The starting design is a 90-residue minibinder modelled against a GCN5-related N-acetyltransferase from Isoptericola. Every structure and binding effect described here is a computer prediction, not a measurement.

Target sequence: MTGFPDYDVVRDDANGRYEARVRGRGPDAGRVIGMLRFREADGVVVMPSTVTDPAFRGHGVAASLTRAALDDARAAGLRVRPDCWYVDEWIDAHPEYADLRASAGGA

Starting design: ERRRLIFELDPAEFLAAEADGSSATFRSYMFEAEVDGKLYEVEFLFFPPSPEPPDSPGTLMVVVYEEDKQVGRFEYDLSKAPDKIEVSID

Predicted starting complex, target first:
């Protein structure tokens, strides 16, 4: 009875990405419907890409991935280089995350 | 002047049902490609057909990076079963 499935955001360190995975027991359970790629180097988290399954767009999946990744970076004391346009715009739109930007644009 | 990367695919490998009776699952892999002395990372992302509404035919997404910057992004409809894809980068 849902128009859009519930999902969890899961960090996969081995593959350097966050995944949005459908929750529950239906045929889509565990399905990845979006991901945010990251790489850590020298106290900076580079976020080059955010991707949402086209069939699942328009329901805030990219926003959920972005918030989780930025919250984790803050908790880890890391700065963020948002090479992905979505994440870059997200930080501009949410000033409470502005302090995470890596200075010098990734220099 | 644009550079082009051509990949040959077998769509049937990516659309095959899983051993547990589900549709093909999401898969992602990345490899390096060199064109004219420049190195790129190419990421393939397979989003399988949705087994429930909304009906989705499945998508191959290809993202090309140069030094962590996205320089190309392409979406292909798996229902059309392309056996070759071409991506253009700057």
């Amino acid at each position: 009875m849902t128009g859009f499935p519930d999902y969890d955001v899961v960090r996969d360190d081995a593959n350097g990405r966050y995944e949005a995975r459908v929750r529950g027991r239906g045929p889509d359970a565990g399905r990845v419907i979006g991901m945010l790629r990251f790489r850590e180097a020298d106290g900076v988290v580079v976020m080059p890409s955010t991707v949402t399954d086209p069939a699942f767009r328009g329901h805030g999946v990219a926003a959920s991935l972005t918030r989780a990744a930025l919250d984790d970076a803050r908790a880890a004391g890391l700065r963020v280089r948002p090479d992905c346009w979505y994440v870059d715009e997200w930080i501009d739109a949410h000033p409470e995350y502005a302090d995470l930007r890596a200075s010098a644009g990734g220099a | 002047e644009r550079r082009r990367l051509i990949f040959e695919l077998d769509p049937a490998e990516f659309l095959a049902a899983e051993a547990d009776g589900s549709s093909a699952t999401f898969r992602s892999y990345m490899f390096e490609a060199e064109v004219d002395g420049k190195l790129y990372e190419v990421e393939f992302l397979f989003f399988p057909p949705s087994p429930e509404p909304p009906d989705s035919p499945g998508t191959l997404m290809v993202v090309v990076y140069e030094e962590d910057k996205q320089v190309g992004r392409f979406e292909y409809d798996l229902s059309k079963a392309p056996d070759k894809i071409e991506v253009s980068i700057d």

The binder lays a sheet across the target's strands and adjoining loops. In the middle, binder L45, F47 and M61 meet a hydrophobic patch formed by target I33, M35 and V51. Around it, the binder's polar groups reach several target arginines. Each variant is built from the incumbent, the best design so far, and compared with it.

## Variant 1

Q: Binder M61 rests on target V51, while binder Q70 grazes target P48 and S49. What does M61A/Q70R do?

A: Predicted binding is about the same, and the starting design remains the incumbent. Alanine hardly reaches V51, and arginine only skims target P48, S49 and T50. The full methionine side chain seems dispensable, at least in this pairing.

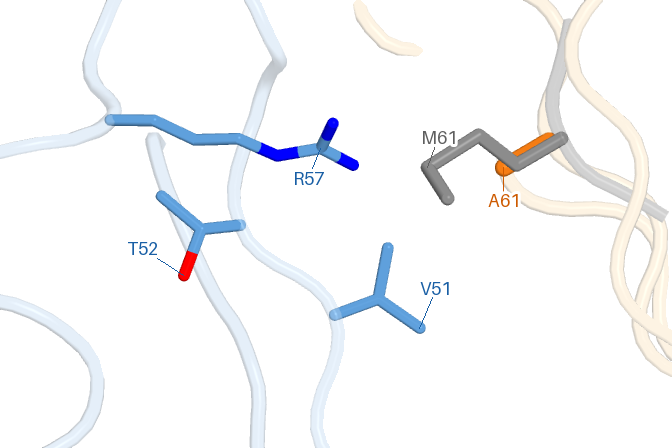
M61A beside target V51, T52 and R57, with the old side chain gray, the new one orange and target residues blue. These views use one predicted model apiece and draw its polar contacts as dashes; the text follows the consensus of the predictions, so the two can differ.

## Variant 2

Q: Binder F47 lies against target I33, V51 and D53, and binder M61 also meets V51. How does F47D/M61G fare?

A: It brings a large predicted loss, with no reliable bound arrangement. Aspartate would put a charge against hydrophobic residues and near an acid, while glycine removes neighboring packing. Either could contribute.

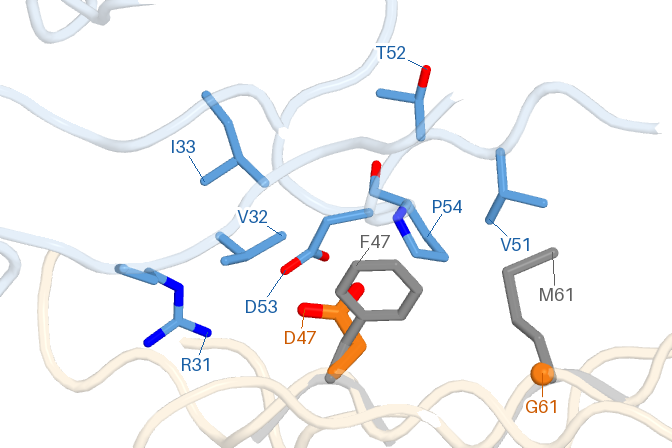
F47D/M61G laid onto the incumbent's pose, near target I33, V51 and D53.

## Variant 3

Q: Binder S28 hydrogen-bonds to target R17, binder F47 covers the hydrophobic patch, and binder R73 hydrogen-bonds to the backbone of target T50. What follows from S28Q/F47T/R73V?

A: The variant is predicted to bind far worse, and its position on the target is uncertain. Threonine probably cannot fill the ring's space, and valine has no side-chain hydrogen-bond donor, but the three effects cannot be separated.

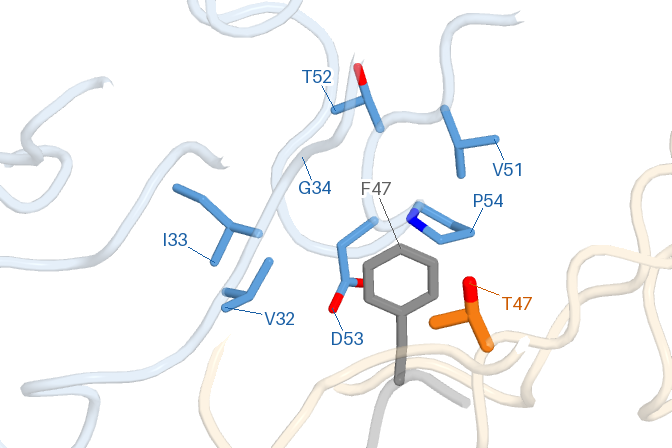
F47T with target I33, V51 and D53.

## Variant 4

Q: Binder F26 leans on target R17 and V32, and binder E43 forms a salt bridge with target R37. What happens with F26M/E43R?

A: It underperforms in silico. Methionine contacts target V32 and M35 but leaves R17, and the new arginine lies against the equally positive R37. Binder F47 also loses its packing with target I33 and V51. Both the charge reversal and the loosened center are plausible costs.

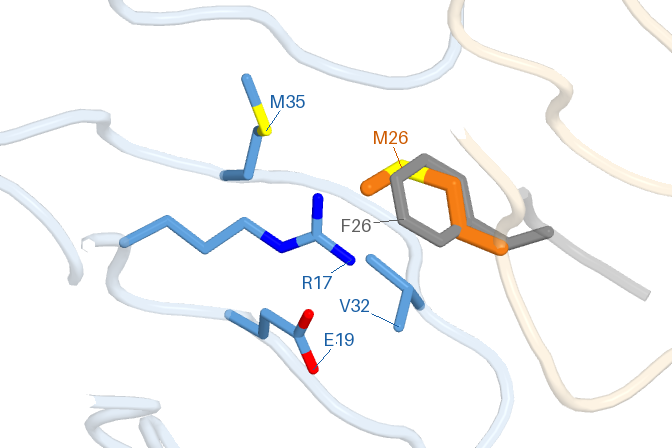
F26M among target R17, V32 and M35.

## Variant 5

Q: Binder loop residues P54 and E67 lightly touch target A55 and R81, respectively. What is the effect of P54M/E67D?

A: The prediction hardly moves, so neither substitution is kept. Methionine settles against target F56, while aspartate has no lasting contact. Packing with target P27 passes from binder E52 to binder P51, suggesting that these peripheral contacts can be exchanged cheaply.

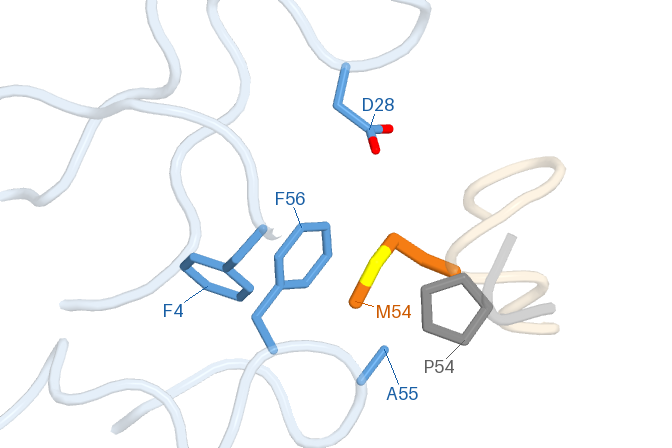
Binder P54M near target A55 and F56.

## Variant 6

Q: In a binder loop, S50 brushes target D28 and R31, and binder P51 brushes that same aspartate. How does S50D/P51Y compare?

A: The pair gives a predicted loss. The new aspartate lies against target R31 and F56 but also near target D28, which tyrosine only grazes. Repulsion between the acids may outweigh the added packing, and removing proline may loosen the loop.

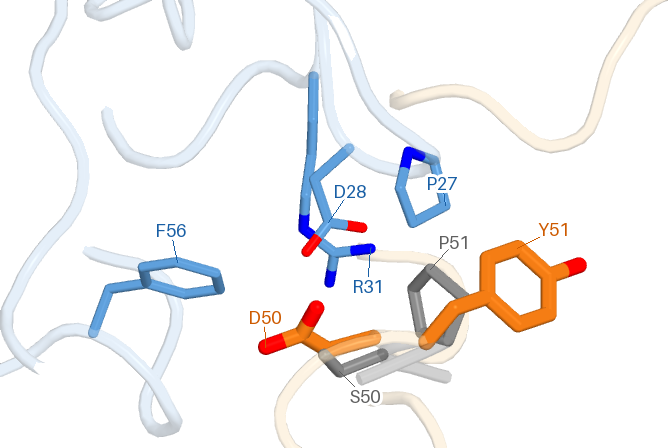
S50D/P51Y beside target P27, D28, R31 and F56.

## Variant 7

Q: Binder S50 skims target D28 and R31, binder P54 skims target A55, and binder E75 pairs with target R57. What comes of S50D/P54E/E75D?

A: Binding is predicted to be worse. Binder D50 again approaches target D28, binder E54 finds no steady partner, and binder D75 keeps the salt bridge. Elsewhere, a backbone hydrogen bond to target R31 and a salt bridge to target R81 disappear. S50D is a suspect shared with the previous variant, though it is not tested alone.

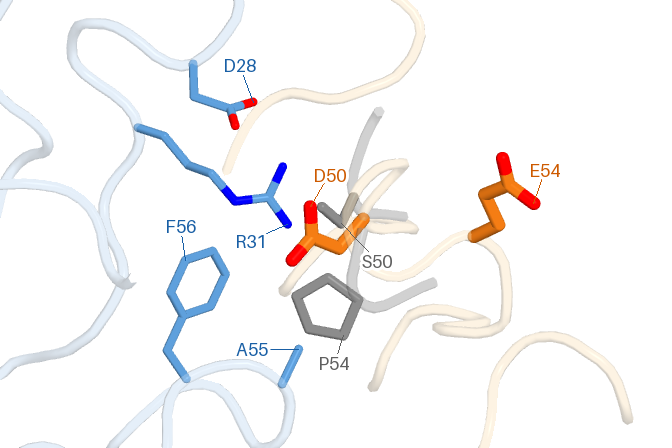
S50D/P54E with target D28, R31, A55 and F56.

## Variant 8

Q: Binder F47 sits on target I33, V51 and D53, while binder E52 contacts target P27 close to the acidic target D28. What does F47Y/E52L do?

A: This variant underperforms in silico. Tyrosine keeps the ring's contacts, adds target V32 and hydrogen-bonds to the backbone of V51. Leucine retains P27 without the charge repulsion. These contacts do not explain the loss, although burying a hydroxyl may cost more than its hydrogen bond repays.

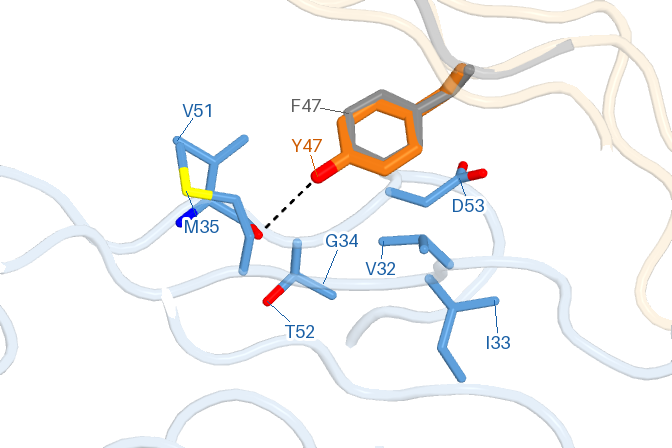
F47Y against target V32, I33, V51 and D53.

## Variant 9

Q: Binder E52 contacts target P27, and binder Y65 covers target P48 and S49, hydrogen-bonding to the serine. How does E52K/Y65I fare?

A: It comes out level in silico and is not carried forward. Lysine keeps the P27 contact and ends the repulsion with target D28, while isoleucine loses the hydrogen bond and scarcely reaches target P48. A benefit and a cost may cancel, or both may be small.

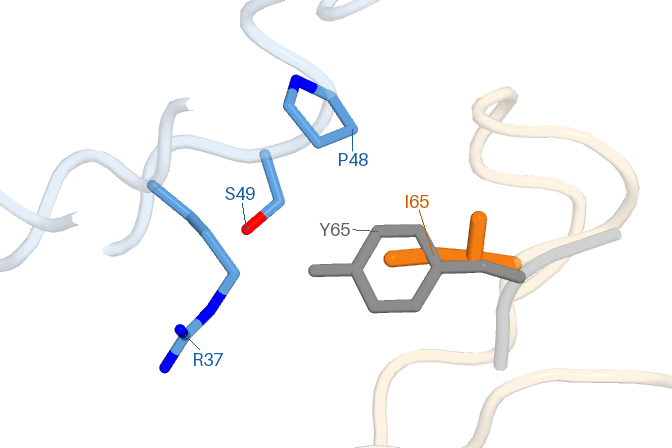
Y65I near target R37, P48 and S49.

## Variant 10

Q: Binder P49 makes a backbone hydrogen bond to target R31, binder Q70 grazes target P48 and S49, and binder E75 pairs with target R57. What results from P49M/Q70H/E75M?

A: The result is a predicted loss. The backbone bond survives and histidine remains marginal, but binder M75 only brushes target P54 and R57. The missing salt bridge is the most visible explanation, though the proline's stiffness could matter too.

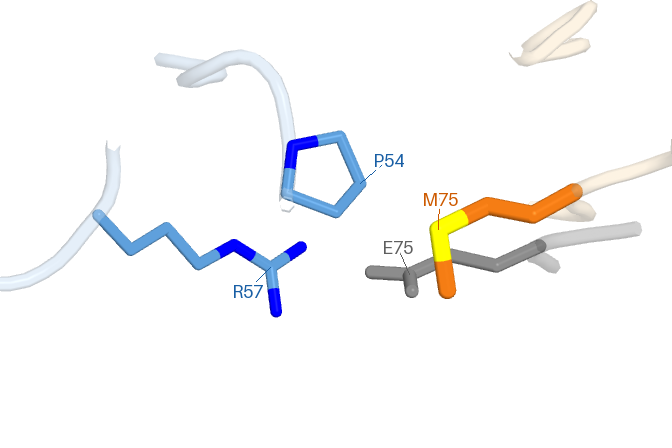
E75M beside target P54 and R57.

## Variant 11

Q: Binder F47 occupies the hydrophobic patch, and binder Y65 lies over target P48 and S49. What happens with F47L/Y65W?

A: It underperforms by a wide margin in silico, and no dependable complex emerges. Leucine is hydrophobic but lacks the flat ring, so shape may matter at the patch. The bulkier tryptophan could also be responsible.

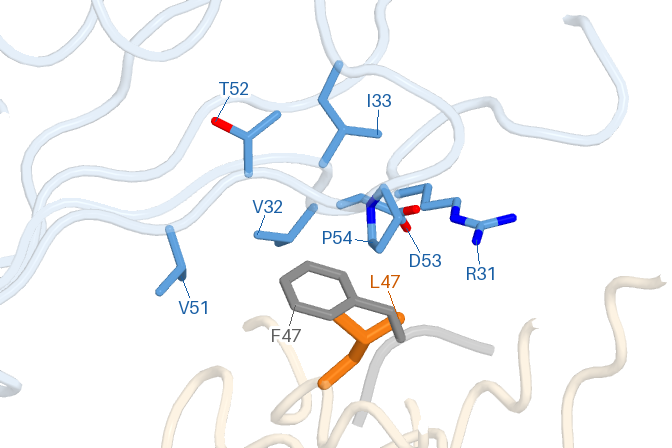
F47L with target I33, V51 and D53.

## Variant 12

Q: Binder F47 and M61 both press on target V51, with the ring also meeting target I33 and D53. How does F47Y/M61A compare?

A: It is predicted to bind worse. Tyrosine adds target V32, G34 and T52 and again bonds to the V51 backbone, while alanine retains little contact. Binder D68 loses its salt bridge to target R81. Because M61A is tolerated in variant 1 and both tyrosine variants lose, the hydroxyl is the likelier cause.

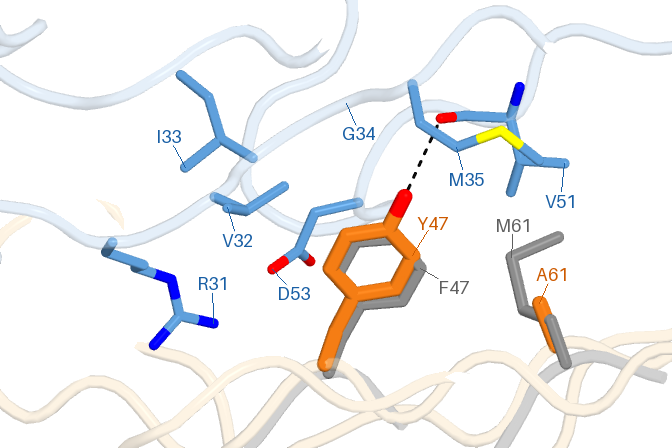
F47Y/M61A around target V32, I33, G34 and V51.

## Variant 13

Q: Binder M30 lies along target R37, binder F47 on the hydrophobic patch, and binder Y65 on target P48 and S49. What does M30D/F47N/Y65S do?

A: A large predicted loss follows, leaving no trustworthy pose to inspect. Three sizable side chains become small and polar at once, probably removing too much packing surface.

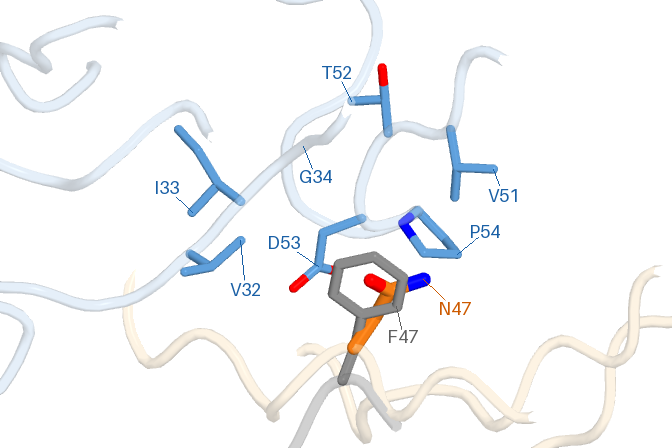
F47N laid onto the incumbent's pose, near target I33, V51 and D53.

## Variant 14

Q: Binder S50 skims target D28 and R31. Binder D68 forms salt bridges with target R39 and R81 and contacts target V46, while binder R73 bonds to the target T50 backbone near target R57. What follows from S50A/D68G/R73Q?

A: It outperforms the starting design in silico and becomes the incumbent. Alanine nestles against target R31 and F56, and binder M61 gains target P54. Glycine gives up both salt bridges, and glutamine makes only light contacts. Uncharged packing in the loop and relief of repulsion near R57 may outweigh the lost bonds, but no single substitution can be credited.

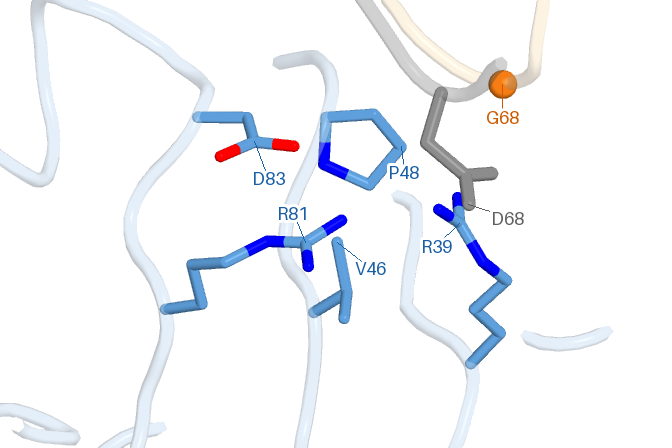
D68G near target R39, V46, P48 and R81.

## Variant 15

Q: Binder E52 contacts target P27 near target D28, and binder E75 pairs with target R57. What is the effect of E52S/E75D?

A: Predicted binding is essentially unchanged, and the incumbent stays. Serine hydrogen-bonds to D28 and aspartate preserves the salt bridge, while binder L45 loses its packing with target V51. Either acid appears able to serve R57.

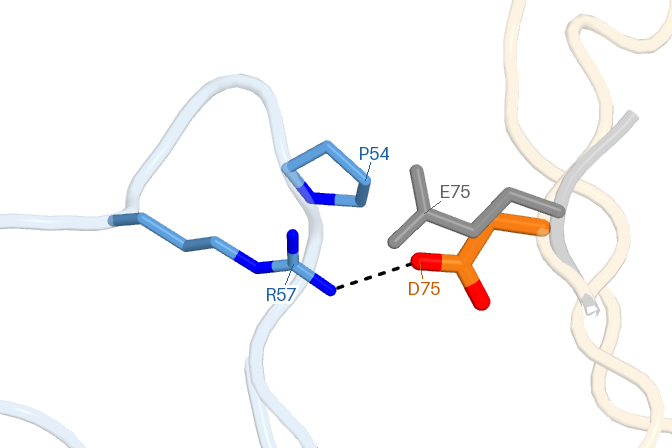
E75D beside target P54 and R57.

## Variant 16

Q: Binder S23 sits in a loop without a lasting target contact, and binder Q70 grazes target P48 and S49 from a strand. How does S23P/Q70E fare?

A: The pair yields a predicted gain, and both substitutions join the incumbent. Proline has no steady partner either, and glutamate only skims target P48, S49 and T50, so their own contacts explain little. Binder Q73 does gain a hydrogen bond to the T50 backbone. A stiffer loop or added negative charge facing an arginine-rich site might help.

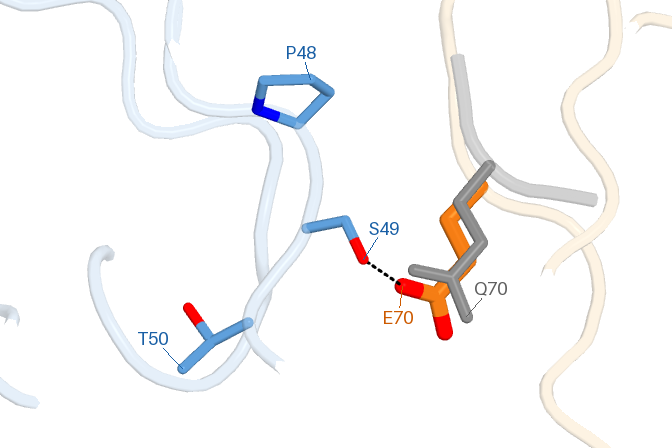
Q70E with target P48, S49 and T50.

## Variant 17

Q: Binder E43 lies against target R37 in a salt bridge, while binder P48 meets target R31 through packing and a backbone hydrogen bond. What comes of E43D/P48G?

A: It ties with the incumbent in silico and is set aside. The shorter acid loses R37 and merely brushes target M35, while glycine keeps the backbone bond. Binder T25 and P51 gain target R31 and F56, respectively, as other contacts lapse. The salt bridge may be dispensable, or the loop changes may offset its loss.

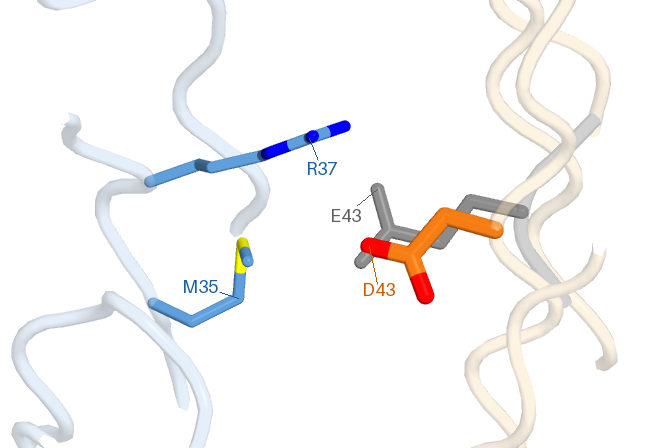
E43D near target M35 and R37.

## Variant 18

Q: Binder L45 rests on target M35 and V51, and binder V63 lightly touches target S49 and V51. What happens with L45R/V63A?

A: Predicted binding is far worse. Arginine still reaches M35 and V51, alanine has no stable contact, and hydrogen bonds to target R17 and T50 vanish. Placing a charge on the hydrophobic patch is the likely problem, although the smaller alanine may contribute.

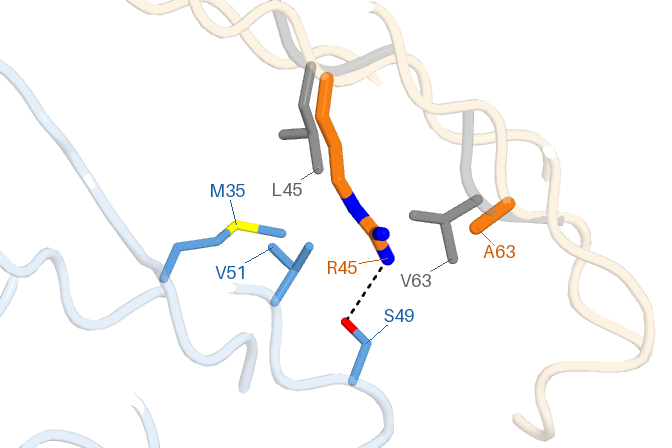
L45R/V63A against target M35, S49 and V51.

## Variant 19

Q: Binder M30 lies along target R37, and binder P48 leans on target R31 and makes a backbone hydrogen bond to it. What does M30R/P48G do?

A: It is predicted to bind better and becomes the incumbent. Arginine keeps the R37 contact and hydrogen-bonds to the backbone of target N15, despite the nearby positive charges of target R17 and R37. Binder E41 gains a salt bridge to R37, while binder Y65 loses its bond to target S49. Glycine keeps the backbone bond, with the same loop contacts gained as in variant 17. That earlier tie points toward M30R as the helpful change, but E43D could have masked a benefit from glycine.

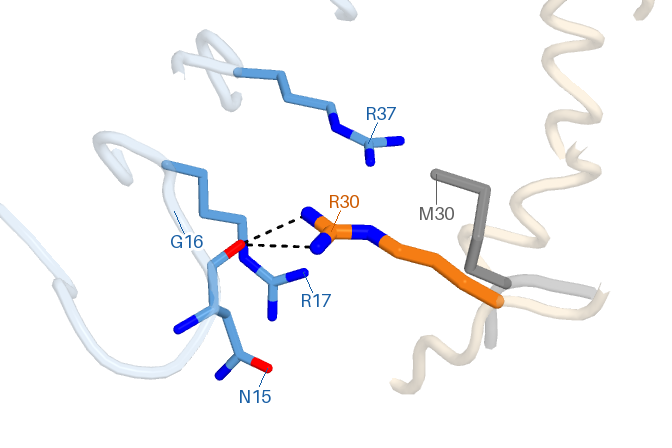
M30R among target N15, G16, R17 and R37.

## The best design and what the target favors

The overall best design carries S23P/M30R/P48G/S50A/D68G/Q70E/R73Q. It far outperforms the start in silico, and its interface is modelled with confidence.

Final design: ERRRLIFELDPAEFLAAEADGSPATFRSYRFEAEVDGKLYEVEFLFFGPAPEPPDSPGTLMVVVYEEGKEVGQFEYDLSKAPDKIEVSID

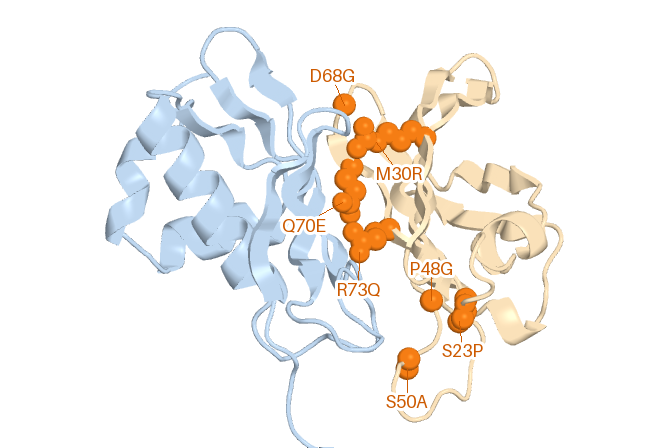
The whole final complex, with the target pale blue, the binder pale orange and side chains that differ from the start as orange spheres.

The predictions favor a hydrophobic center, with phenylalanine at binder position 47 and leucine at 45 covering target I33, M35 and V51. Every variant replacing either residue loses, though always with other substitutions present. At 47, the tyrosine variants lose less than those without a ring. Binder M61 seems more forgiving.

Around that center, the favored design keeps binder F26 and S28 against target R17 and an acid at binder position 75 for target R57. Binder E41 and E43 pair with target R37, while binder R30 reaches the target N15 backbone. In the final model, binder E70 and Q73 hydrogen-bond to target S49 and the target T50 backbone, respectively. Small, uncharged residues suit binder loop positions 48, 50 and 68, in loops whose backbone hydrogen bonds engage target R31 and R39.

The predictions argue against charged or small polar side chains on the hydrophobic patch. More tentatively, they disfavor aspartate at binder position 50 near target D28, arginine at binder position 43 facing target R37, and removal of the acid that meets target R57. Added contacts alone do not ensure a predicted gain, especially when they bring a polar group into the hydrophobic center.